Target, YlxP-like protein: MWIGWLECDVLLGDVRSLKQKRSLIRPVIAELRRKLVVSAAETGMQDLLRRSNIGVAVVSADHSHVVDLLDAAERMVAAHPELELLSTRRGLHRSDD

Starting nanobody, numbered sequentially along its chain: EVQLVESGGGVVQPGGSLRLSCAASGFTSNTSVMYWYRQAAGIERELIASITHRGNADYVDSVKGRFTISRDNSENTMYLQMNSLRAEDTGLYYCARTGYDNDDYGYAYMYWGQGTLVTVSS

Folding the sequences together gives this model.
């Protein structure tokens, strides 16, 4: 089994409240979950107005499918115009038998 | 050192075509996602197209059917074929990518080129 994770570090635009921030971030997480069928959450910087970490995790029997899903998740985050993708971290791990 | 260099911008009439290129150098892996962004005057940069290492492409609705992204991994180059150009396509076009050291683990900043100007004049 291959396990993959991705964490996207994003900058938000002109955000003036945590309520406004959540209204921008929550739809991104929902889209990741629905369209890619991945585990997704805000994983850091929840108390900052203009910054967020969006985390994703996936499993598959196929290494290349994990890479494809993490790439698709990165592209989906990058496609939201109110977010600027600054950097990403990722890891792919094979479970030991 | 990593570098992204865009080319192919210019002045064209509405309905015309342009082909943009982005040459990448200094990256140690080709497993990145590559992006085309554009920025019109007074507007924040927007993603318009993206392509994975394996060639999976995606587009925003405003360019679907008119723009085609492609990449040549052997030349470490990405292209954007722009057809049926409109005045609203005018802007500075940026190439961007993440750059991991290998497929399984990495940390990557989003790297940006300098941009190439596209002007669609009526």
């Amino acid at each position: 089994m291959w396990i993959g994770w991705l964490e996207c570090d994003v900058l938000l635009g002109d955000v003036r409240s945590l309520k406004q921030k959540r209204s921008l971030i929550r739809p991104v997480i929902a889209e990741l979950r629905r369209k890619l069928v991945v585990s997704a959450a805000e994983t850091g910087m929840q108390d900052l107005l203009r910054r967020s970490n969006i985390g994703v995790a996936v499993v598959s029997a196929d290494h290349s499918h994990v890479v494809d899903l993490l790439d698709a998740a990165e592209r989906m985050v990058a496609a939201h115009p109110e977010l600027e993708l600054l950097s990403t971290r990722r890891g792919l791990h094979r479970s030991d038998d | 050192e990593v570098q992204l260099v865009e080319s192919g911008g210019g002045v064209v009439q509405p309905g015309g075509s342009l082909r943009l290129s982005c040459a990448a150098s200094g990256f140690t892996s080709n497993t990145s996602v590559m992006y085309w962004y554009r920025q019109a005057a007074g507007i924040e940069r927007e993603l318009i197209a993206s392509i994975t290492h394996r060639g999976n492409a995606d587009y925003v609705d405003s360019v679907k059917g008119r723009f085609t992204i492609s990449r040549d991994n052997s030349e470490n180059t990405m292209y954007l074929q722009m057809n049926s150009l409109r005045a609203e396509d005018t802007g500075l076009y940026y190439c961007a990518r993440t750059g991991y050291d290998n497929d399984d683990y990495g940390y990557a900043y989003m790297y940006w080129g300098q941009g190439t100007l596209v002007t669609v004049s009526s």

All structures and binding outcomes here are computed predictions, not measurements.

## Step 1: Y35I and Y100F

Are the binder swaps Y35I and Y100F good or bad for binding?

Result: Very bad, the model predicts. Binder Y35 in CDR1 and Y100 in CDR3 both hydrogen-bond to target E74, which neither new side chain can do. Losing those bonds is a plausible cause, though the variant has no reliable pose to inspect.

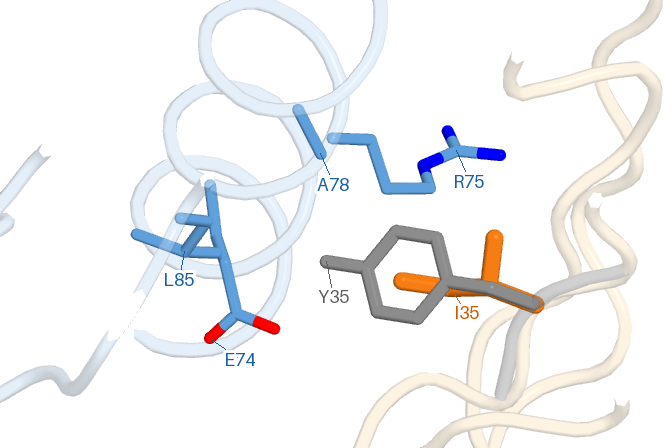
Y35I laid onto the baseline pose, with the old side chain gray, the new one orange, and target E74, R75, A78 and L85 blue. Each close-up shows one of several predicted models, with close polar atoms joined by dashes; a bond that most other predictions lack is treated as absent in the text.

## Step 2: Y100F and M110R

What do Y100F and M110R do to binding?

Result: Predicted binding is greatly impaired. Binder M110 rests against target L85, a hydrophobic neighbour that probably suits arginine poorly, and Y100F removes the hydroxyl available to target E74 and T88. The new pose is uncertain, and either swap could be responsible.

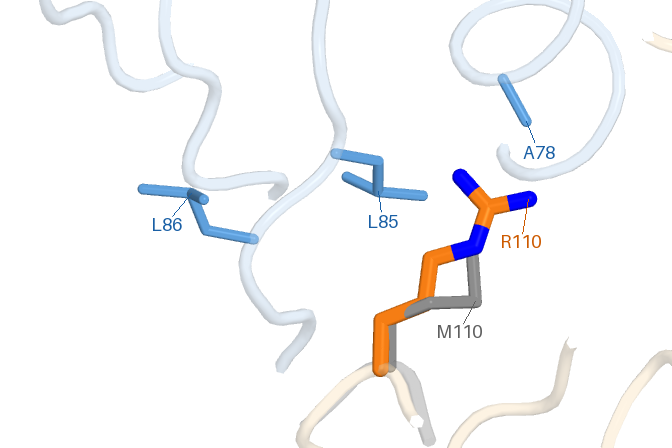
M110R with target A78, L85 and L86.

## Step 3: V33Y and A108Q

Do V33Y and A108Q push affinity up or down?

Result: Far down, in the prediction. Binder V33 nestles against target D71, E74 and R75, where tyrosine may be too bulky. Binder A108 makes a backbone hydrogen bond with target T88. Whether glutamine keeps it is unclear without a dependable pose.

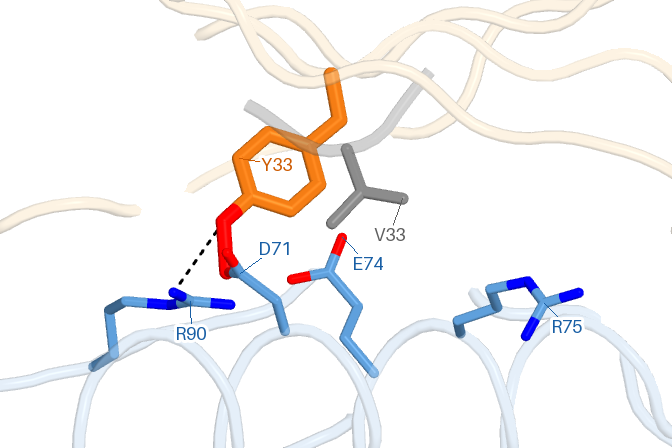
V33Y with target D71, E74, R75 and R90.

## Step 4: Y35R and G106W

Do Y35R and G106W weaken or strengthen the association?

Result: They are predicted to weaken it sharply, leaving no clear pose. Arginine could pair with target E74, but it gives up the ring lying against target R75 and A78. Tryptophan adds bulk where binder G106 meets the backbone of target R90.

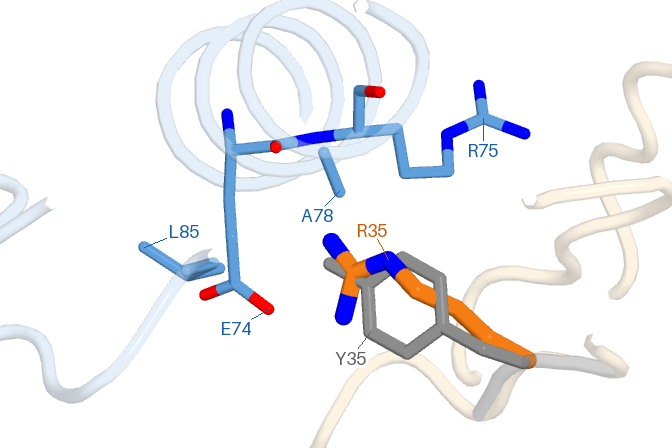
Y35R laid onto the baseline pose, with target E74, R75, A78 and L85.

## Step 5: T52H and T98H

Good or bad for binding: T52H with T98H?

Result: Bad, by a wide predicted margin. Binder T52 touches target D71 and R75, while binder T98 hydrogen-bonds to target E74. The model cannot place this variant confidently, perhaps because histidine rings crowd the target helix.

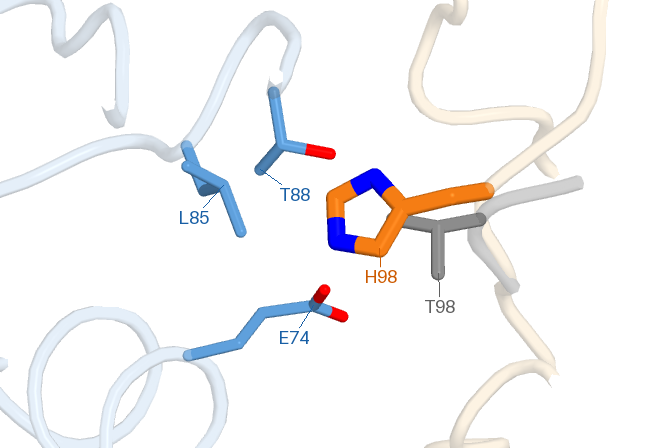
T98H laid onto the baseline pose, with target E74, L85 and T88.

## Step 6: Y35L and Y107H

How does binding fare with Y35L and Y107H?

Result: Modelled binding is impaired. Leucine cannot replace the hydrogen bond from binder Y35 to target E74. Binder Y107 bonds to target S87 and lies against target R89, a reach the smaller histidine may lack, although the new geometry is unresolved.

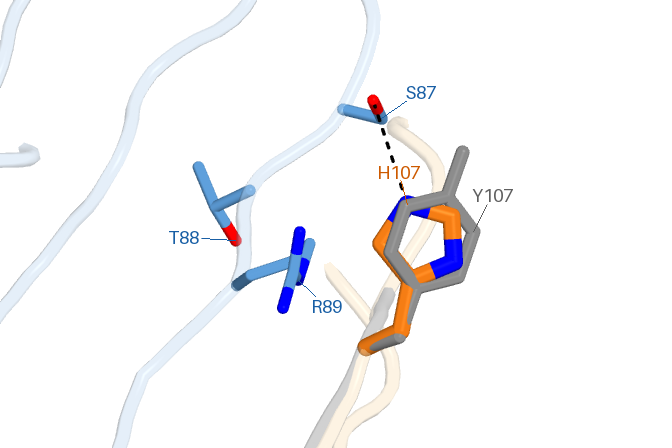
Y107H with target S87, T88 and R89.

## Step 7: D58T and G106M

Which way do D58T and G106M move affinity?

Result: Neither way, it seems from the prediction. Binder position 58 only grazes target R75, before and after. Binder M106 loses glycine's backbone bond with target R90 and just brushes target T88 and R89, suggesting that bond is dispensable. The starting design remains the baseline.

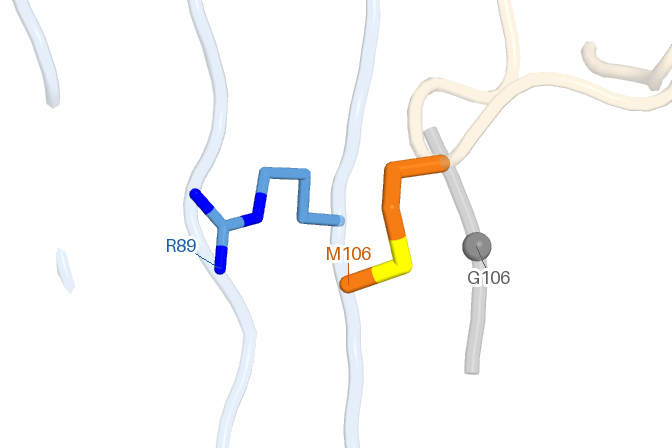
G106M with target R89, the old binder laid onto the new pose.

## Step 8: D58S and T98N

Do D58S and T98N loosen or tighten the association?

Result: They loosen it greatly in the model, and no trustworthy pose emerges. Binder D58 has little contact to lose, whereas binder T98 both touches and hydrogen-bonds to target E74. Asparagine is polar too, but its shape may not fit there.

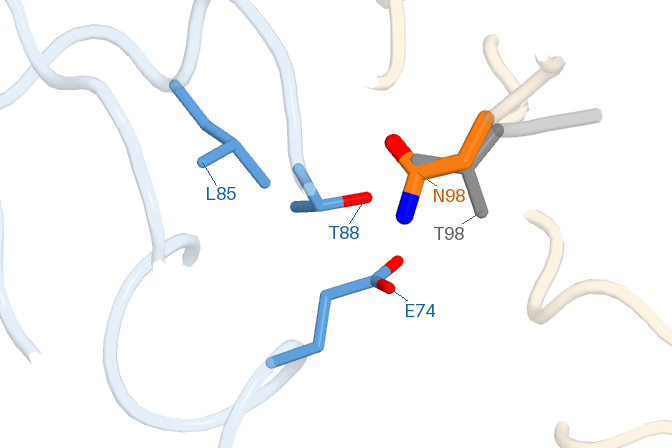
T98N laid onto the baseline pose, with target E74, L85 and T88.

## Step 9: V33Y and D104N

Is V33Y with D104N good or bad for binding?

Result: Predicted to be very bad. Binder D104 hydrogen-bonds to target H63, and removing its charge could matter. Still, both variants carrying V33Y lack a convincing pose, which hints at crowding against the target helix.

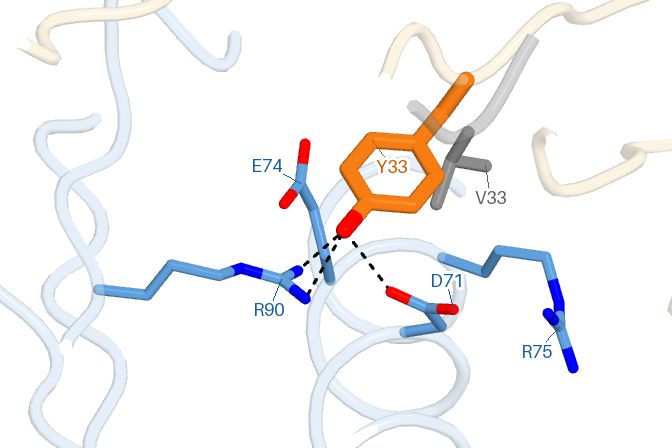
V33Y beside target D71, E74, R75 and R90.

## Step 10: H53S and N56S

What is the binding outcome of H53S and N56S?

Result: Predicted binding is greatly improved. In the binder's CDR2, H53 has no consistent contact, but S53 hydrogen-bonds to target D71 through both backbone and side chain. Binder S56 keeps the backbone bond to target R75 and adds a side-chain bond.

Small hydroxyl-bearing residues seem to fit this charged helix well, even though binder L47 loses contact with target A78. Both swaps enter the baseline, and their contributions cannot be separated.

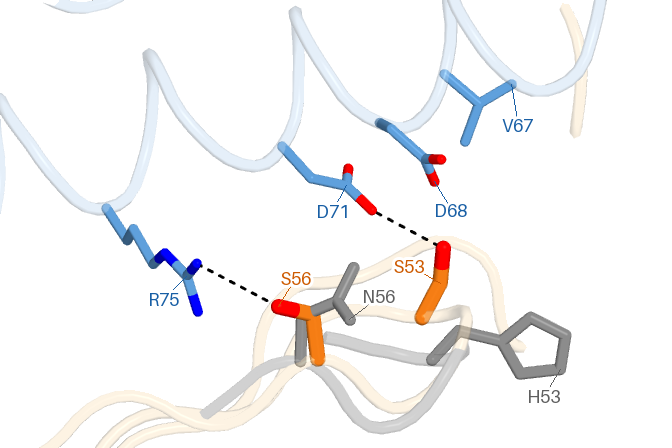
H53S and N56S with target V67, D68, D71 and R75.

## Step 11: S50D and R54H

Do S50D and R54H raise or lower affinity?

Result: They lower computed affinity steeply. Binder D50 gains a salt bridge to target R75. However, R54H trades the salt bridge to target D68 for a hydrogen bond and loses packing against target S64. Binder S53 also loses a bond to target D71, as does binder T31 to target R90. The losses apparently outweigh the gain.

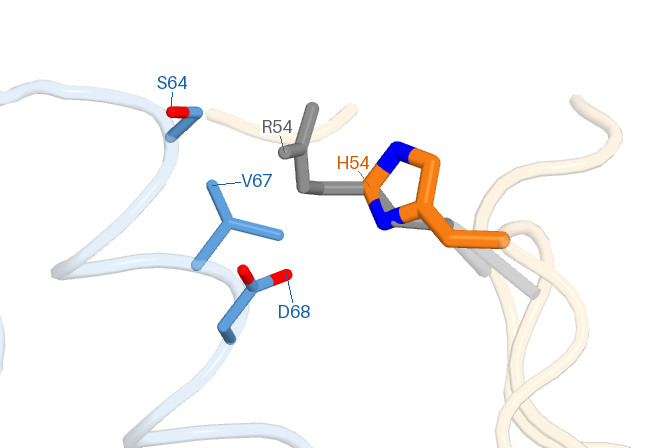
R54H with target S64, V67 and D68.

## Step 12: Y107R and A108L

Is the association weaker or stronger with Y107R and A108L?

Result: Much weaker, as modelled. Y107R puts a positive charge where a ring lay against target R89, inviting repulsion. Leucine may disturb the backbone pairing with target T88. With the pose in doubt, both explanations are tentative.

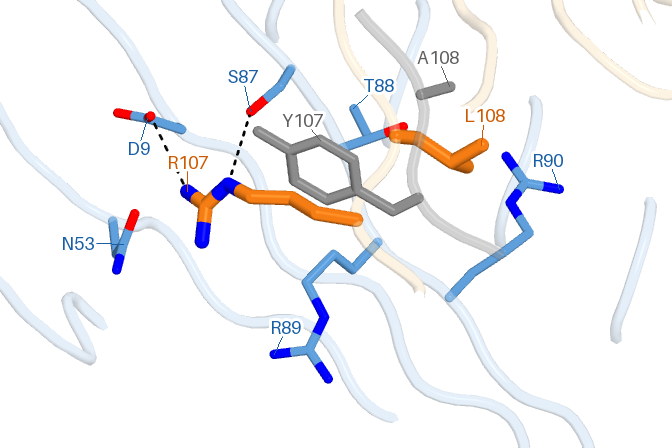
Y107R and A108L with target residues including S87, T88, R89 and R90.

## Step 13: D58S and D104I

Are D58S and D104I good or bad for binding?

Result: Very bad, by prediction. Binder S58 still touches target R75, but without aspartate's complementary charge. Binder I104 keeps the backbone bond with target L92 and loses the hydrogen bond to target H63. Losing either acidic group could explain the drop.

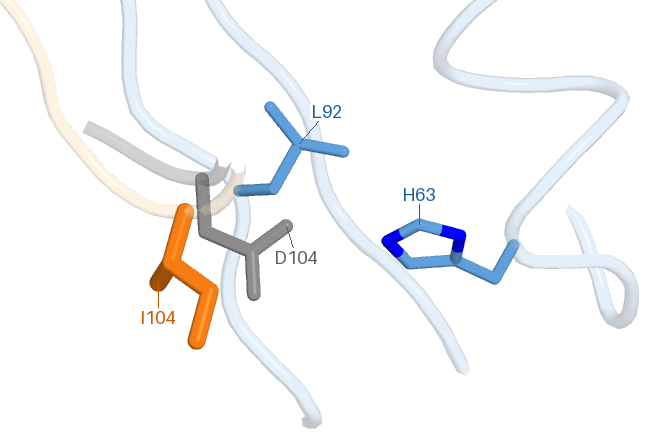
D104I with target H63 and L92.

## Step 14: D103Y and Y107S

How does binding respond to D103Y and Y107S?

Result: It is expected to be severely impaired, and the binder's placement is uncertain. Binder D103 only skims target R90, so losing the binder's Y107 ring from target S87 and R89 looks the likelier cause.

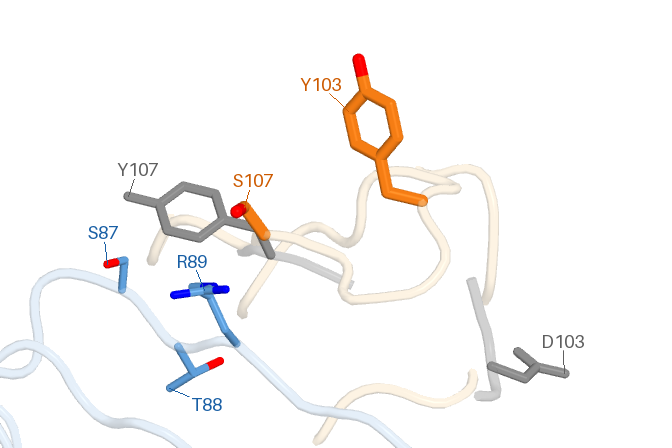
D103Y and Y107S with target S87, T88 and R89.

## Step 15: Y35V and Y109W

Does affinity go up or down with Y35V and Y109W?

Result: Predicted affinity goes far down, with no credible pose. Valine cannot hydrogen-bond to target E74, and tryptophan may overfill the space where binder Y109 meets target S87. Every variant replacing binder Y35 fares worse, though each carries a second swap.

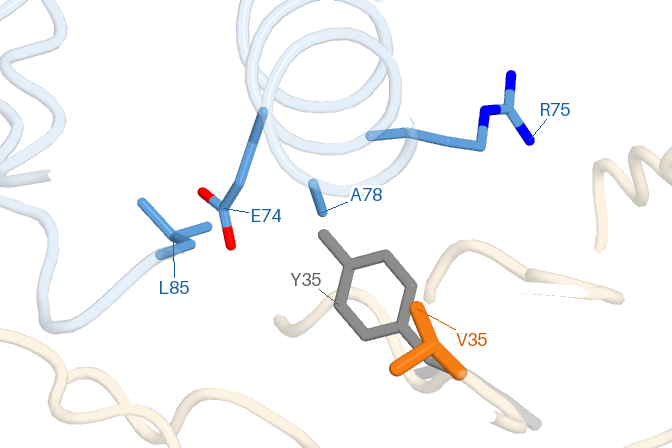
Y35V with target E74, R75, A78 and L85.

## Step 16: T31R and Y107S

Do T31R and Y107S strengthen or weaken the association?

Result: They weaken the modelled association greatly. T31R exchanges a backbone bond to target R90 for packing against target V67. Binder S107 loses tyrosine's bond to target S87 and scarcely reaches target T88 and R89, suggesting that a hydroxyl needs the ring's length here.

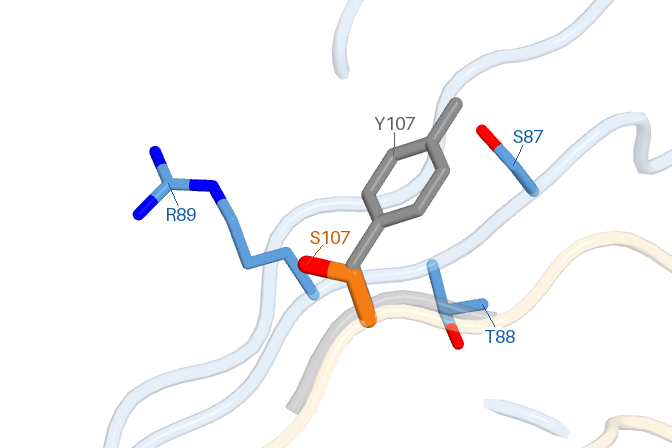
Y107S with target S87, T88 and R89.

## Step 17: D58E and Y105N

Good or bad for binding: D58E with Y105N?

Result: Good, the model predicts. Binder E58 forms a salt bridge with target R75, probably because it reaches one carbon farther than aspartate. Y105N gives up faint contacts with target R90 and G91. Binder T31 and Y100 also lose contacts with target R90, and Y100 its bond to target T88. The salt bridge plausibly compensates, though neither swap is tested alone. Both join the baseline.

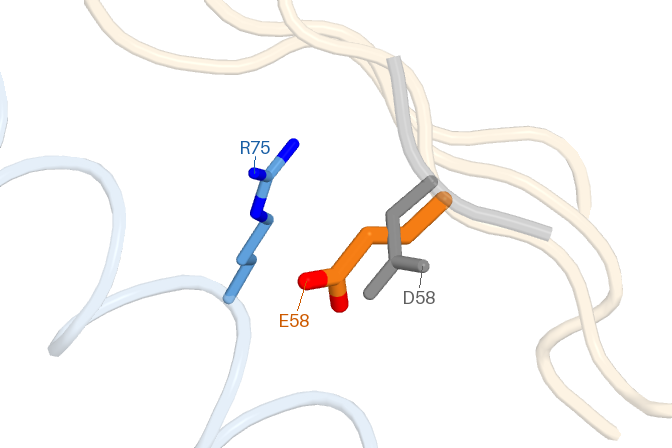
D58E with target R75.

## What this target wants

The best design carries H53S, N56S, D58E and Y105N: EVQLVESGGGVVQPGGSLRLSCAASGFTSNTSVMYWYRQAAGIERELIASITSRGSAEYVDSVKGRFTISRDNSENTMYLQMNSLRAEDTGLYYCARTGYDNDDNGYAYMYWGQGTLVTVSS

It is predicted to bind far better than the start, with moderate confidence in its interface.

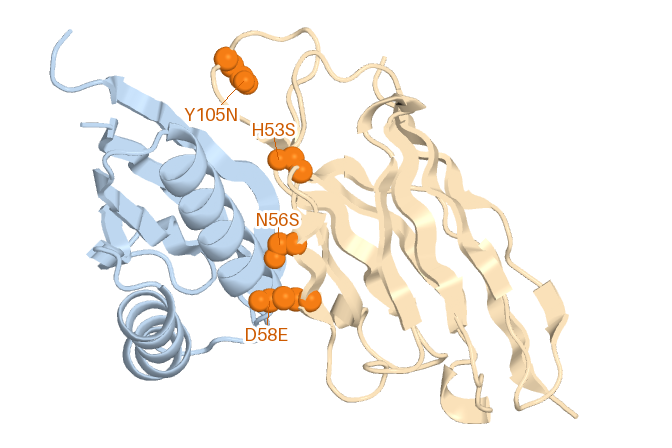
The final complex, with the target pale blue, the binder pale orange and side chains that differ from the start as orange spheres.

Along the target helix, the predictions favor binder Y35 and T98 as hydrogen-bond partners for target E74, with compact side chains at binder positions 33 and 52. In CDR2 they favor serines at 53 and 56, although only S56 keeps its bonds in the final model. They also favor long, complementary charges: binder R54 for target D68, and binder E58 for target R75.

Along the target strand, the predictions favor backbone pairing from binder A108 and M110 to target T88 and L86. Side chains add packing: the binder's hydrophobic M110 against target L85, and its aromatic Y107 and Y109 against target R89 and S87.

In the binder, the predictions argue against replacing Y35, T98 or Y107, adding bulk at 33, removing the charge at 54, or adding one at 110. Because every swap comes paired with another, these preferences for individual positions remain inferences.